Substitutions in an antibody against a Strongyloides UPF0506 protein

A surface crowded with charges and amides poses a chemical problem: water already satisfies these groups, so a binder must replace whatever hydrogen bonds it displaces. Here such a surface, with a few hydrophobic side chains mixed in, lay across the helices and loops of a UPF0506 domain-containing protein from Strongyloides. The binder was an antibody Fv. All structures and changes in binding came from computation, with nothing measured.

Target sequence, possibly a single domain: MITLFLLASITIVNSKRYCGSQLKNFVAKTCGFAGEPTPCLKNNAENDLDELCCKNSCTINDVKRECCWTKSCLDRCYPGKKYNSGQVW

Starting antibody: VH: QVQLQQPGAELVRPGASVKLSCKASGYDFNKDKMNWFKQRPDQGLEWIGRIWLLYDLIHYNQKFKDKAILTVDRSSSTAYMQLSSLTSEDSAVYYCTRTYYDEETDYGLEYWGQGTSVTVSS VL: DVVMTQTPLSLPVSLGDQASISCRSSQTVETFLGSIYLHWYLQKPGQSPKLLIYKVSNRASGVPDRFSGSGSGTDFTLKISRVEAEDLGVYFCSQDYLGDITFGGGTKLEIK

The two are predicted to dock like this:
């Protein structure tokens, strides 16, 4: 019972509303890459994260789903940098 | 290939209800949003609402909150919109839509059903 | 409740003309990272709307480069550099910021 309650509490505590600069900082911390000043996200992720996190609430895992570190994404986000994929498993 | 199948036409009487279907195929129905639109020749395009299946979030345009009910059947990958208390103002073409979410490439592949023409007449 | 005001309502042209369509939003439609979620659609007679331009200036797949979008703040423009017969129809601007979708009233591009 205590273990199940703690797991449920951890999940509930991590869901929070993030707007504006708070959301920008949360996304930059979660999806940051190679010291770049801006994170690289999947397509349409900015609007989806604004809707989910600001209009509703979200967790760190919701934001992580929108990070993109494939070569194709990195070429789009950081033109001319020639990063290879940022494979993280 | 992504497809959104809608019935072509519905003829209904005033005061009745109708349930419009949108059968999805060719993508993971449970990860995406499904939007519904109304179009009359003299009123342009109006957004009715959306269901975001990944999060079980439903959002309505305030104008339609008492007119439309959005539901899904996940096992058949089918979205539904029920319109109630039909009047001549509800005679329109109704579209379901899905914006393709590609993780890596340019997006903007938008998929529209062919539309269901609802005619409300006595 | 973002209101999209589109002008003109009708735009008669000759083939080969340049066309310009204006759209104004009642407020900014900008994300937390500064992307502007303003889009343009073309609806040809008897067809569903088709996306032309997304996020102000990006052409959708298969859209010719004679279509261009521009704008900032709340004022946006679609330009067609040389109108062809296949370009005739009704043009809509839209926004979907935060998932609350609204459309302009439409601009009918038609032959003089």
């Amino acid at each position: 019972m205590i273990t199940l309650f703690l797991l449920a509490s951890i999940t509930i505590v991590n869901s929070k509303r993030y707007c504006g600069s708070q959301l920008k900082n949360f996304v930059a911390k979660t999806c940051g890459f190679a010291g770049e000043p801006t994170p690289c996200l999947k397509n349409n992720a900015e609007n989806d994260l604004d809707e989910l996190c600001c209009k509703n609430s979200c967790t760190i895992n919701d934001v992580k789903r929108e990070c993109c570190w494939t070569k194709s994404c990195l070429d789009r986000c950081y033109p001319g940098k020639k990063y290879n994929s940022g494979q993280v498993w | 290939q992504v497809q959104l199948q809608q019935p072509g036409a519905e003829l209904v009487r005033p005061g009745a209800s109708v349930k419009l279907s949108c059968k999805a195929s060719g993508y993971d129905f449970n990860k995406d949003k499904m939007n519904w639109f109304k179009q009359r020749p003299d009123q342009g395009l109006e957004w009715i609402g959306r269901i975001w299946l990944l999060y079980d979030l439903i959002h309505y345009n305030q104008k339609f909150k008492d007119k439309a009910i959005l539901t899904v059947d996940r096992s058949s990958s089918t979205a539904y919109m029920q319109l109630s208390s039909l009047t001549s103002e509800d005679s329109a073409v109704y579209y379901c839509t899905r914006t393709y979410y590609d993780e890596e490439t340019d997006y903007g592949l938008e998929y529209w059903g062919q539309g269901t023409s609802v005619t409300v007449s006595s | 409740d973002v209101v999209m005001t589109q002008t003109p309502l009708s735009l008669p042209v000759s083939l080969g003309d340049q066309a310009s369509i204006s759209c104004r939003s009642s407020q900014t439609v900008e994300t937390f990272l500064g992307s502007i979620y303003l889009h343009w659609y073309l609806q040809k007679p008897g067809q569903s709307p088709k996306l032309l331009i997304y996020k102000v200036s990006n052409r959708a797949s298969g859209v010719p480069d004679r279509f261009s979008g521009s704008g900032s703040g709340t004022d946006f423009t679609l330009k067609i550099s040389r109108v062809e017969a296949e370009d005739l129809g009704v043009y809509f601007c839209s926004q979907d910021y935060l998932g609350d979708i609204t459309f302009g009233g439409g601009t009918k591009l038609e032959i003089k």

Residues are numbered sequentially along each chain, without an antibody numbering scheme. H: and L: mark the heavy and light chains, and unprefixed residues belong to the target. Each design was built on and compared with the working design, the best so far, which was initially the starting antibody.

The first design carried L:p.Leu98Trp in CDR-L3, and predicted affinity held level. The indole lay against Cys54, whereas leucine had touched Asp50. Backbone hydrogen bonds to Asn47 and Lys55 survived, so the extra bulk apparently just traded one contact for another.

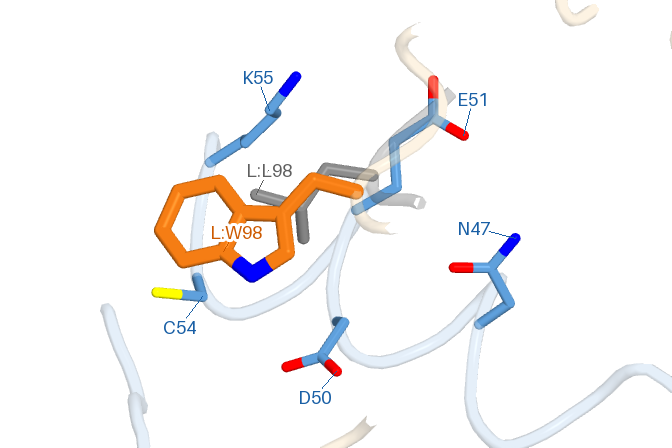
L:p.Leu98Trp near Asp50, Cys54 and Lys55, with the old side chain gray, the new one orange and target residues blue. These views use one predicted model apiece and draw its polar contacts as dashes; the description keeps to bonds found in a majority of the models.

With H:p.Trp52Arg in CDR-H2 and H:p.Glu104Asn in CDR-H3, predicted affinity fell. Tryptophan had covered Asp48, Glu51 and Leu52; arginine reached only Asp48, forming a salt bridge. H:Asn104 lost the glutamate's contact with Thr70, and H:Lys33 its salt bridge to Glu51. An ion pair may be poor compensation for a broad aromatic face, though either substitution could have been responsible.

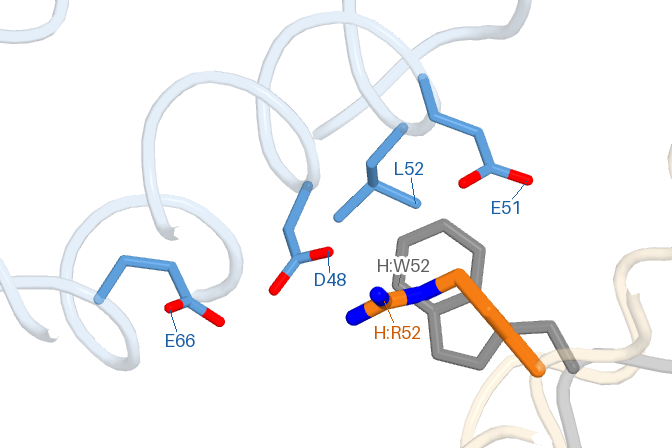
H:p.Trp52Arg beside Asp48, Glu51 and Leu52.

Next came L:p.Ser35Tyr in CDR-L1, which made no real difference to the prediction. Serine had hydrogen-bonded to Glu46, and the longer tyrosine bonded to Arg76 instead, seemingly an even exchange.

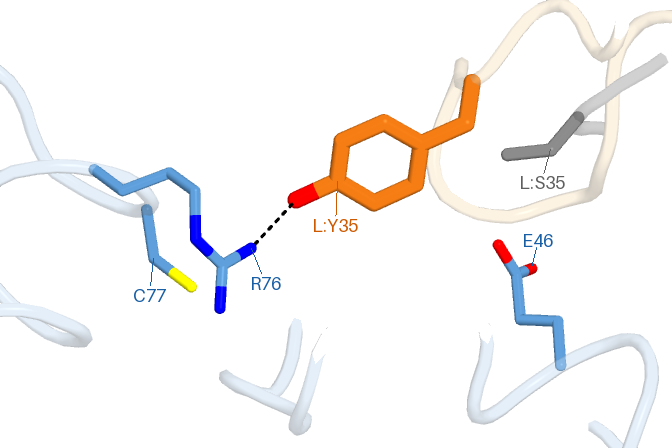
L:p.Ser35Tyr with Glu46, Arg76 and Cys77.

Combining H:p.Tyr107Gly in CDR-H3 with L:p.Phe32Leu in CDR-L1 left predicted affinity about the same. Glycine gave up the tyrosine's contact with Asn44. The phenylalanine had rested against Leu23, Lys24, Val27, Glu46, Leu49 and Asp50, while leucine met only Gly20 and Lys24. Neighbouring L:Leu33 picked up Val27, perhaps offsetting some of the loss.

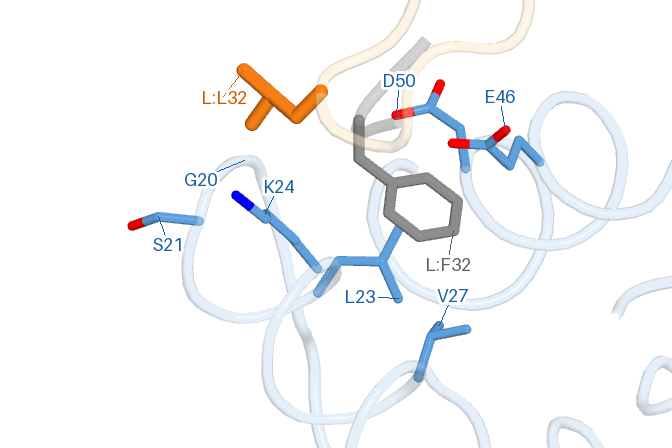
L:p.Phe32Leu among Gly20, Leu23, Lys24 and Val27.

The pairing of H:p.Lys31Asp in CDR-H1 with H:p.Tyr107Ser came out even in the prediction. Neither residue at H:31 engaged the target consistently, and H:Ser107 left Asn44 and only grazed Asn43. The ring of H:Tyr107 again looked dispensable.

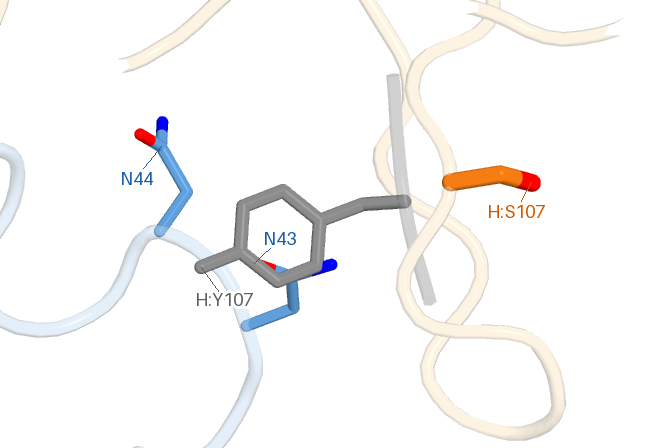
H:p.Tyr107Ser beside Asn43 and Asn44.

For H:p.Asp102Glu with H:p.Tyr107Asp, both in CDR-H3, predicted affinity hardly moved. H:Glu102 lost a backbone hydrogen bond to Asn43, while H:Asp107 leaned on Asn43 and bonded to the backbone of Asn44. These changes may have cancelled out.

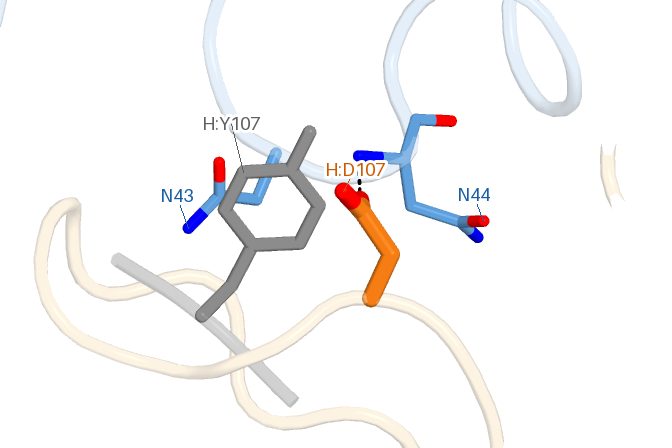
H:p.Tyr107Asp near Asn43 and Asn44, with the old binder overlaid on the new pose.

The next design joined L:p.Tyr97Phe with L:p.Leu98Ser in CDR-L3, and predicted affinity rose. L:Phe97 settled against Asp50, which tyrosine had only brushed. L:Ser98 kept the backbone bonds to Asn47 and Lys55 and added a hydrogen bond to Asp50. A small hydroxyl plausibly suited this charged patch better than leucine or tryptophan, although the two substitutions were never separated. Both entered the working design.

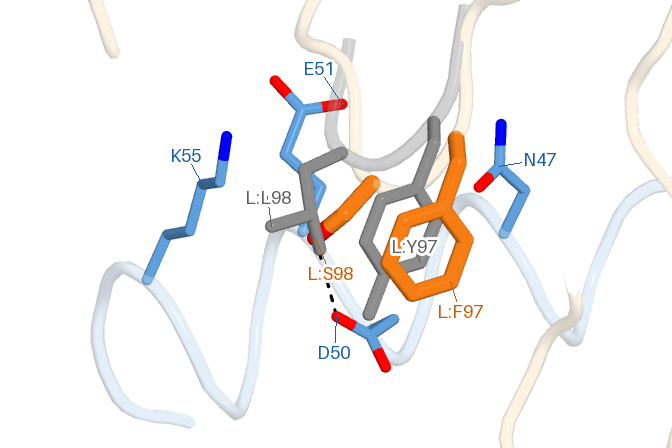
L:p.Leu98Ser and L:p.Tyr97Phe with Asn47, Asp50, Glu51 and Lys55.

With H:p.Tyr101His in CDR-H3, the antibody came out ahead in the prediction. Tyrosine had been touching Asn44, yet histidine made no lasting contact, so the local interactions did not explain the gain. Elsewhere, H:Tyr55 gained a hydrogen bond to Asp62 and L:Tyr37 a contact with Glu46, while L:Phe97 left Asp50. The histidine was carried forward.

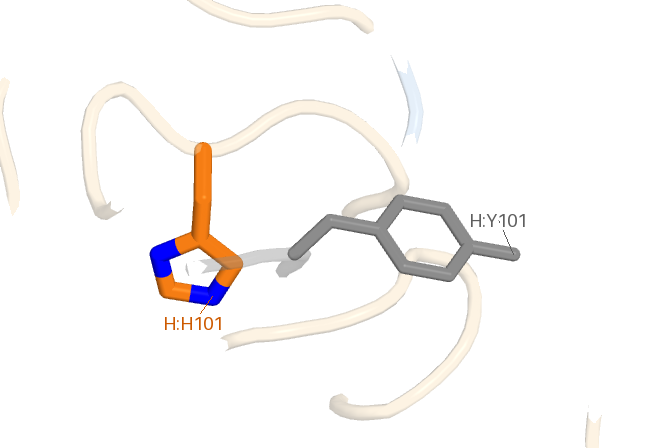
H:p.Tyr101His with the old binder overlaid on the new pose and no target residue near enough to draw.

When H:p.Glu104Phe was combined with L:p.Phe32Gln, predicted affinity fell sharply. H:Phe104 could not reproduce the glutamate's hydrogen bond to Thr70, and L:Gln32 withdrew from the patch around Leu23, Val27 and Leu49 to touch only Gly20. Leucine had also withdrawn without an evident penalty, so the cause may have been glutamine's polarity, the change at H:104, or both.

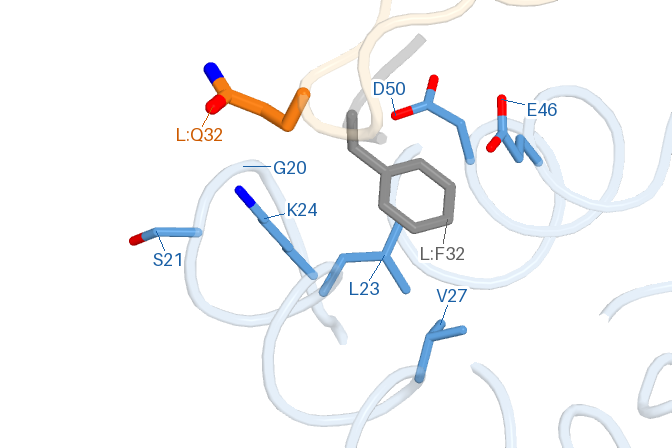
L:p.Phe32Gln near Gly20, Leu23, Lys24 and Val27.

A design with H:p.Thr105Val in CDR-H3 and L:p.Ser98Asn came out behind in the prediction. Valine preserved the backbone bond to Asn43. Asparagine replaced serine's side-chain bonds to Asp50 and Lys55 with bonds involving its own backbone or that of Glu51. Serine may fit between the two charges better, though the valine could also have contributed.

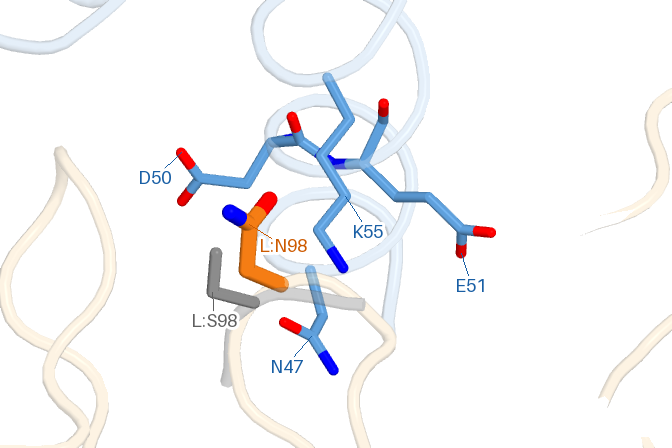
L:p.Ser98Asn with Asn47, Asp50, Glu51 and Lys55.

Introducing H:p.Glu103Asp in CDR-H3 and L:p.Tyr37Phe in CDR-L1 left predicted affinity essentially unchanged. H:Glu103 had no persistent contact at this stage, and aspartate merely skimmed Lys42. L:Phe37 lost the hydrogen bond to the Glu46 backbone but stayed against Glu46 and Asn47, suggesting that the hydroxyl was expendable.

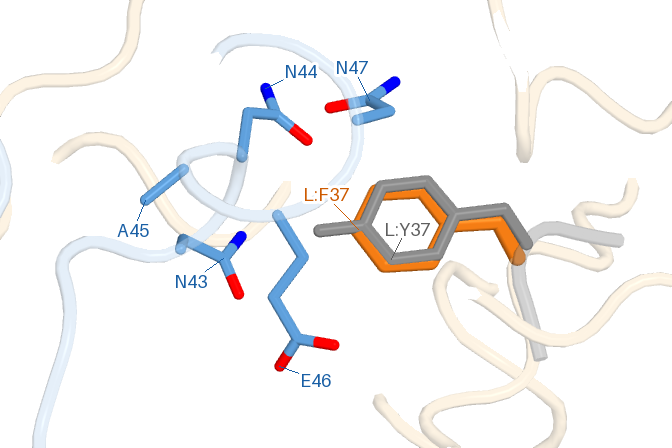
L:p.Tyr37Phe beside Asn44, Glu46 and Asn47.

Together, H:p.Gly108Lys in CDR-H3 and L:p.Phe32Trp lowered predicted affinity. Lysine, like glycine, found no regular partner. Tryptophan kept the phenylalanine's contacts and added a hydrogen bond to the Glu46 backbone. The contacts therefore offered no explanation, and neither substitution could be singled out.

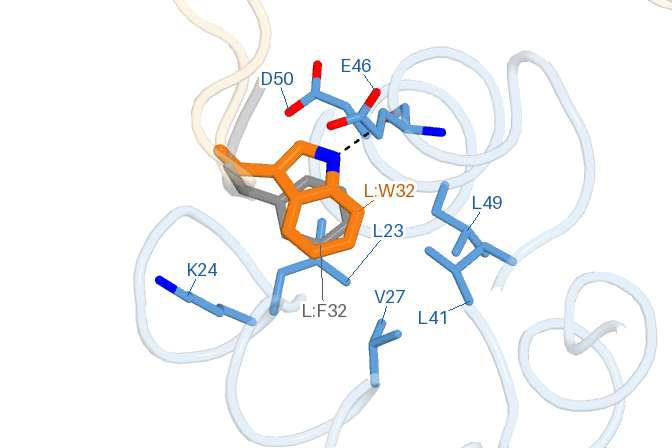
L:p.Phe32Trp among Leu23, Lys24, Val27, Glu46 and Leu49.

After H:p.Tyr55Phe in CDR-H2, predicted affinity dropped. The ring stayed on Leu52, but its contact and hydrogen bond with Asp62 vanished, and some CDR-L3 hydrogen bonds were lost too. Since only a hydroxyl had been removed, that group probably helped anchor the loop to the carboxylate.

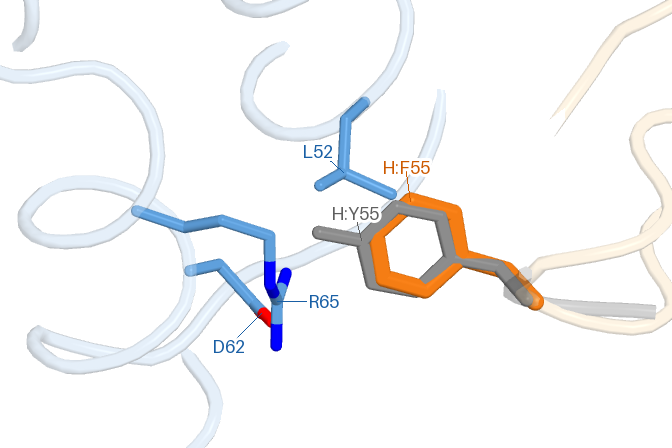
H:p.Tyr55Phe with Leu52, Asp62 and Arg65.

The design bearing H:p.Lys31Tyr finished level in the prediction. Lysine had stayed clear of the target, and tyrosine only just reached Arg65. As with aspartate earlier, the position seemed too peripheral to matter.

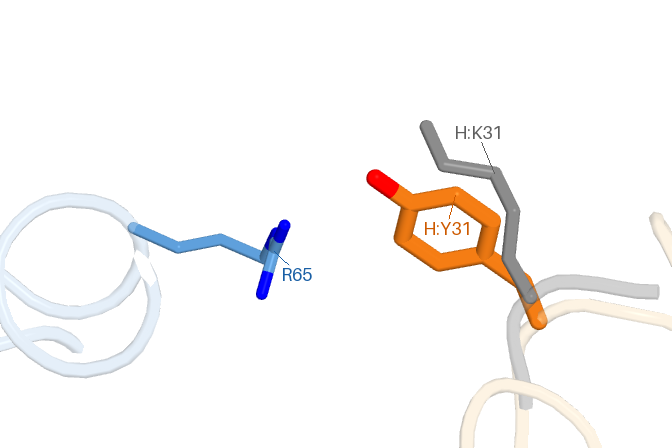
H:p.Lys31Tyr near Arg65.

With H:p.Leu57Arg in CDR-H2 and H:p.Gly108Trp, predicted affinity rose. Arginine lay against Asn56 just as leucine had. Tryptophan covered Asn43 and Asn44, which glycine had not engaged, and H:His101 now met Lys42 and Asn43. A flat ring can stack against amides, which may have outweighed losing the salt bridge from H:Lys33 to Glu51. This became the working design.

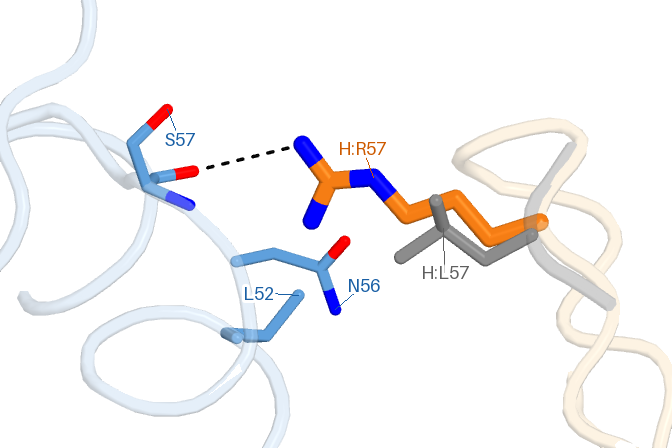
H:p.Leu57Arg with Leu52, Asn56 and Ser57.

Making H:p.Asp106Asn in CDR-H3 had no clear effect on predicted affinity. Aspartate had formed a salt bridge with Arg76. Asparagine hydrogen-bonded to Arg76 and Ser72 instead, retaining the contact with Cys73 and the backbone bond to Asn43. Neutral hydrogen bonds apparently served as well as the charge.

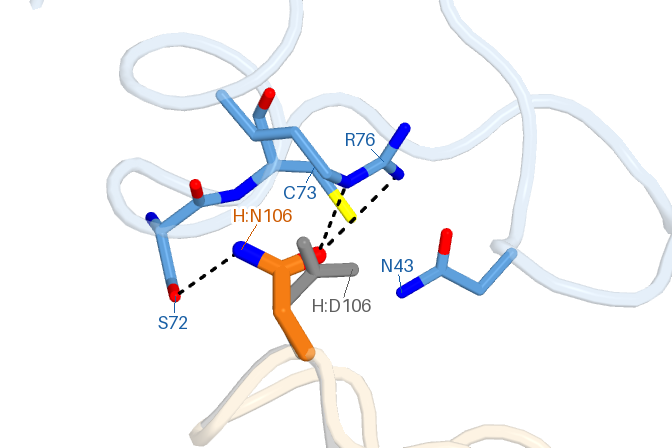
H:p.Asp106Asn among Asn43, Ser72, Cys73 and Arg76.

The combination of L:p.Leu33Ile and L:p.Tyr37Pro, both in CDR-L1, came out far behind in the prediction. Isoleucine kept Glu46 but lost Lys24. Proline abandoned Glu46 and scarcely reached Asn47, while L:Thr31 and L:Ser98 lost side-chain hydrogen bonds. Given that phenylalanine had been tolerated at L:37, losing the aromatic ring or constraining the backbone was a plausible cause, though isoleucine may have shared the blame.

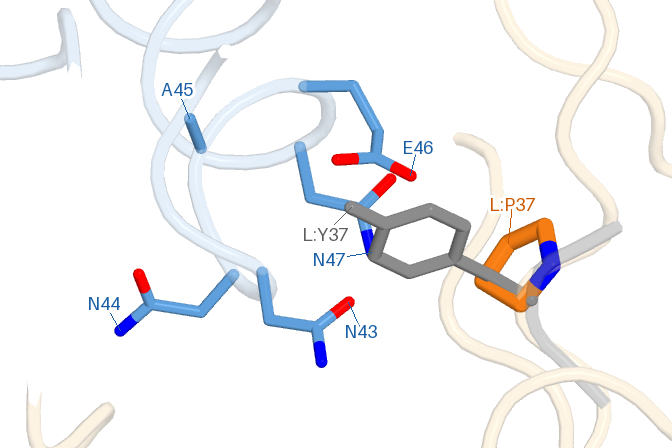
L:p.Tyr37Pro beside Asn44, Glu46 and Asn47.

Under H:p.Trp108Gly, predicted affinity fell steeply. Glycine left Asn43 and Asn44, H:His101 lost Lys42 and Asn43, and H:Tyr55 lost its hydrogen bond to Asp62. Because H:Arg57 remained, this reversal isolated the tryptophan and pointed to it as the source of the earlier gain. The working design kept H:Trp108.

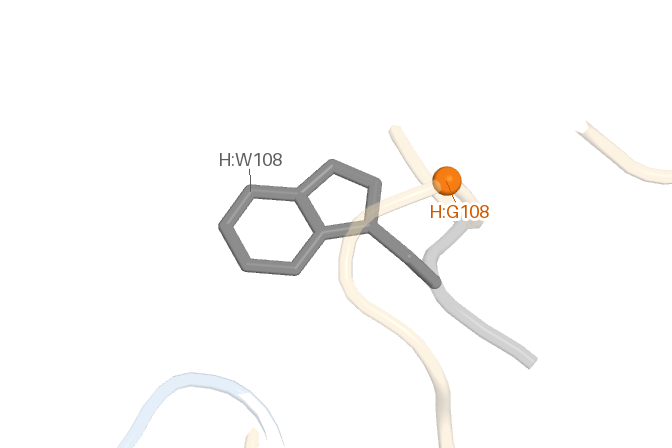
H:p.Trp108Gly with the old binder overlaid on the new pose and no target residue within drawing range.

The best design overall thus carried H:p.Leu57Arg, H:p.Tyr101His, H:p.Gly108Trp, L:p.Tyr97Phe and L:p.Leu98Ser. Its predicted affinity was far above that of the starting antibody, and its interface was modelled with confidence.

Final antibody: VH: QVQLQQPGAELVRPGASVKLSCKASGYDFNKDKMNWFKQRPDQGLEWIGRIWLLYDRIHYNQKFKDKAILTVDRSSSTAYMQLSSLTSEDSAVYYCTRTYHDEETDYWLEYWGQGTSVTVSS VL: DVVMTQTPLSLPVSLGDQASISCRSSQTVETFLGSIYLHWYLQKPGQSPKLLIYKVSNRASGVPDRFSGSGSGTDFTLKISRVEAEDLGVYFCSQDFSGDITFGGGTKLEIK

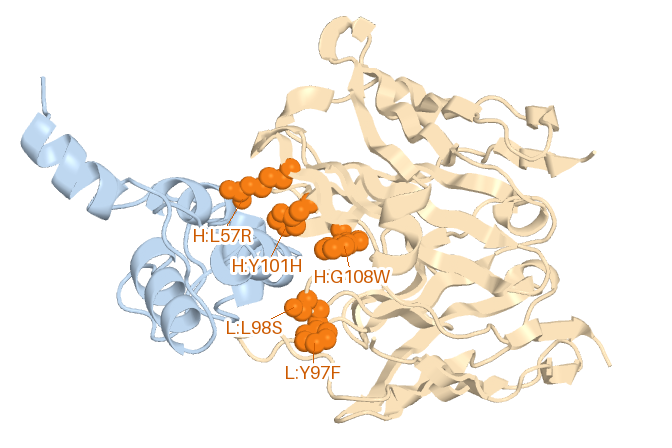
The whole final complex, with the target pale blue, the binder pale orange and side chains that differ from the start as orange spheres.

For this target, the predictions favored aromatic faces laid over polar surfaces, supported by well-placed hydroxyls. The clearest preferences were for tryptophan at H:108 against Asn43 and Asn44, tyrosine at H:55 reaching Asp62, and histidine over tyrosine at H:101. Evidence from paired substitutions favored a small serine at L:98 between Asp50 and Lys55, together with L:Phe97. It also supported keeping H:Trp52 over Asp48, Glu51 and Leu52, glutamate at H:104, an aromatic ring at L:37 against Glu46 and Asn47, and phenylalanine or leucine at L:32 near Lys24.

Positions H:31 and H:107 tolerated varied side chains, and H:106 accepted an amide in place of its charge. The predictions argued against glycine at H:108 and against removing the H:55 hydroxyl. Less certainly, they disfavored proline at L:37, glutamine or tryptophan at L:32, lysine at H:108, and trading the ring at H:52 for a salt bridge.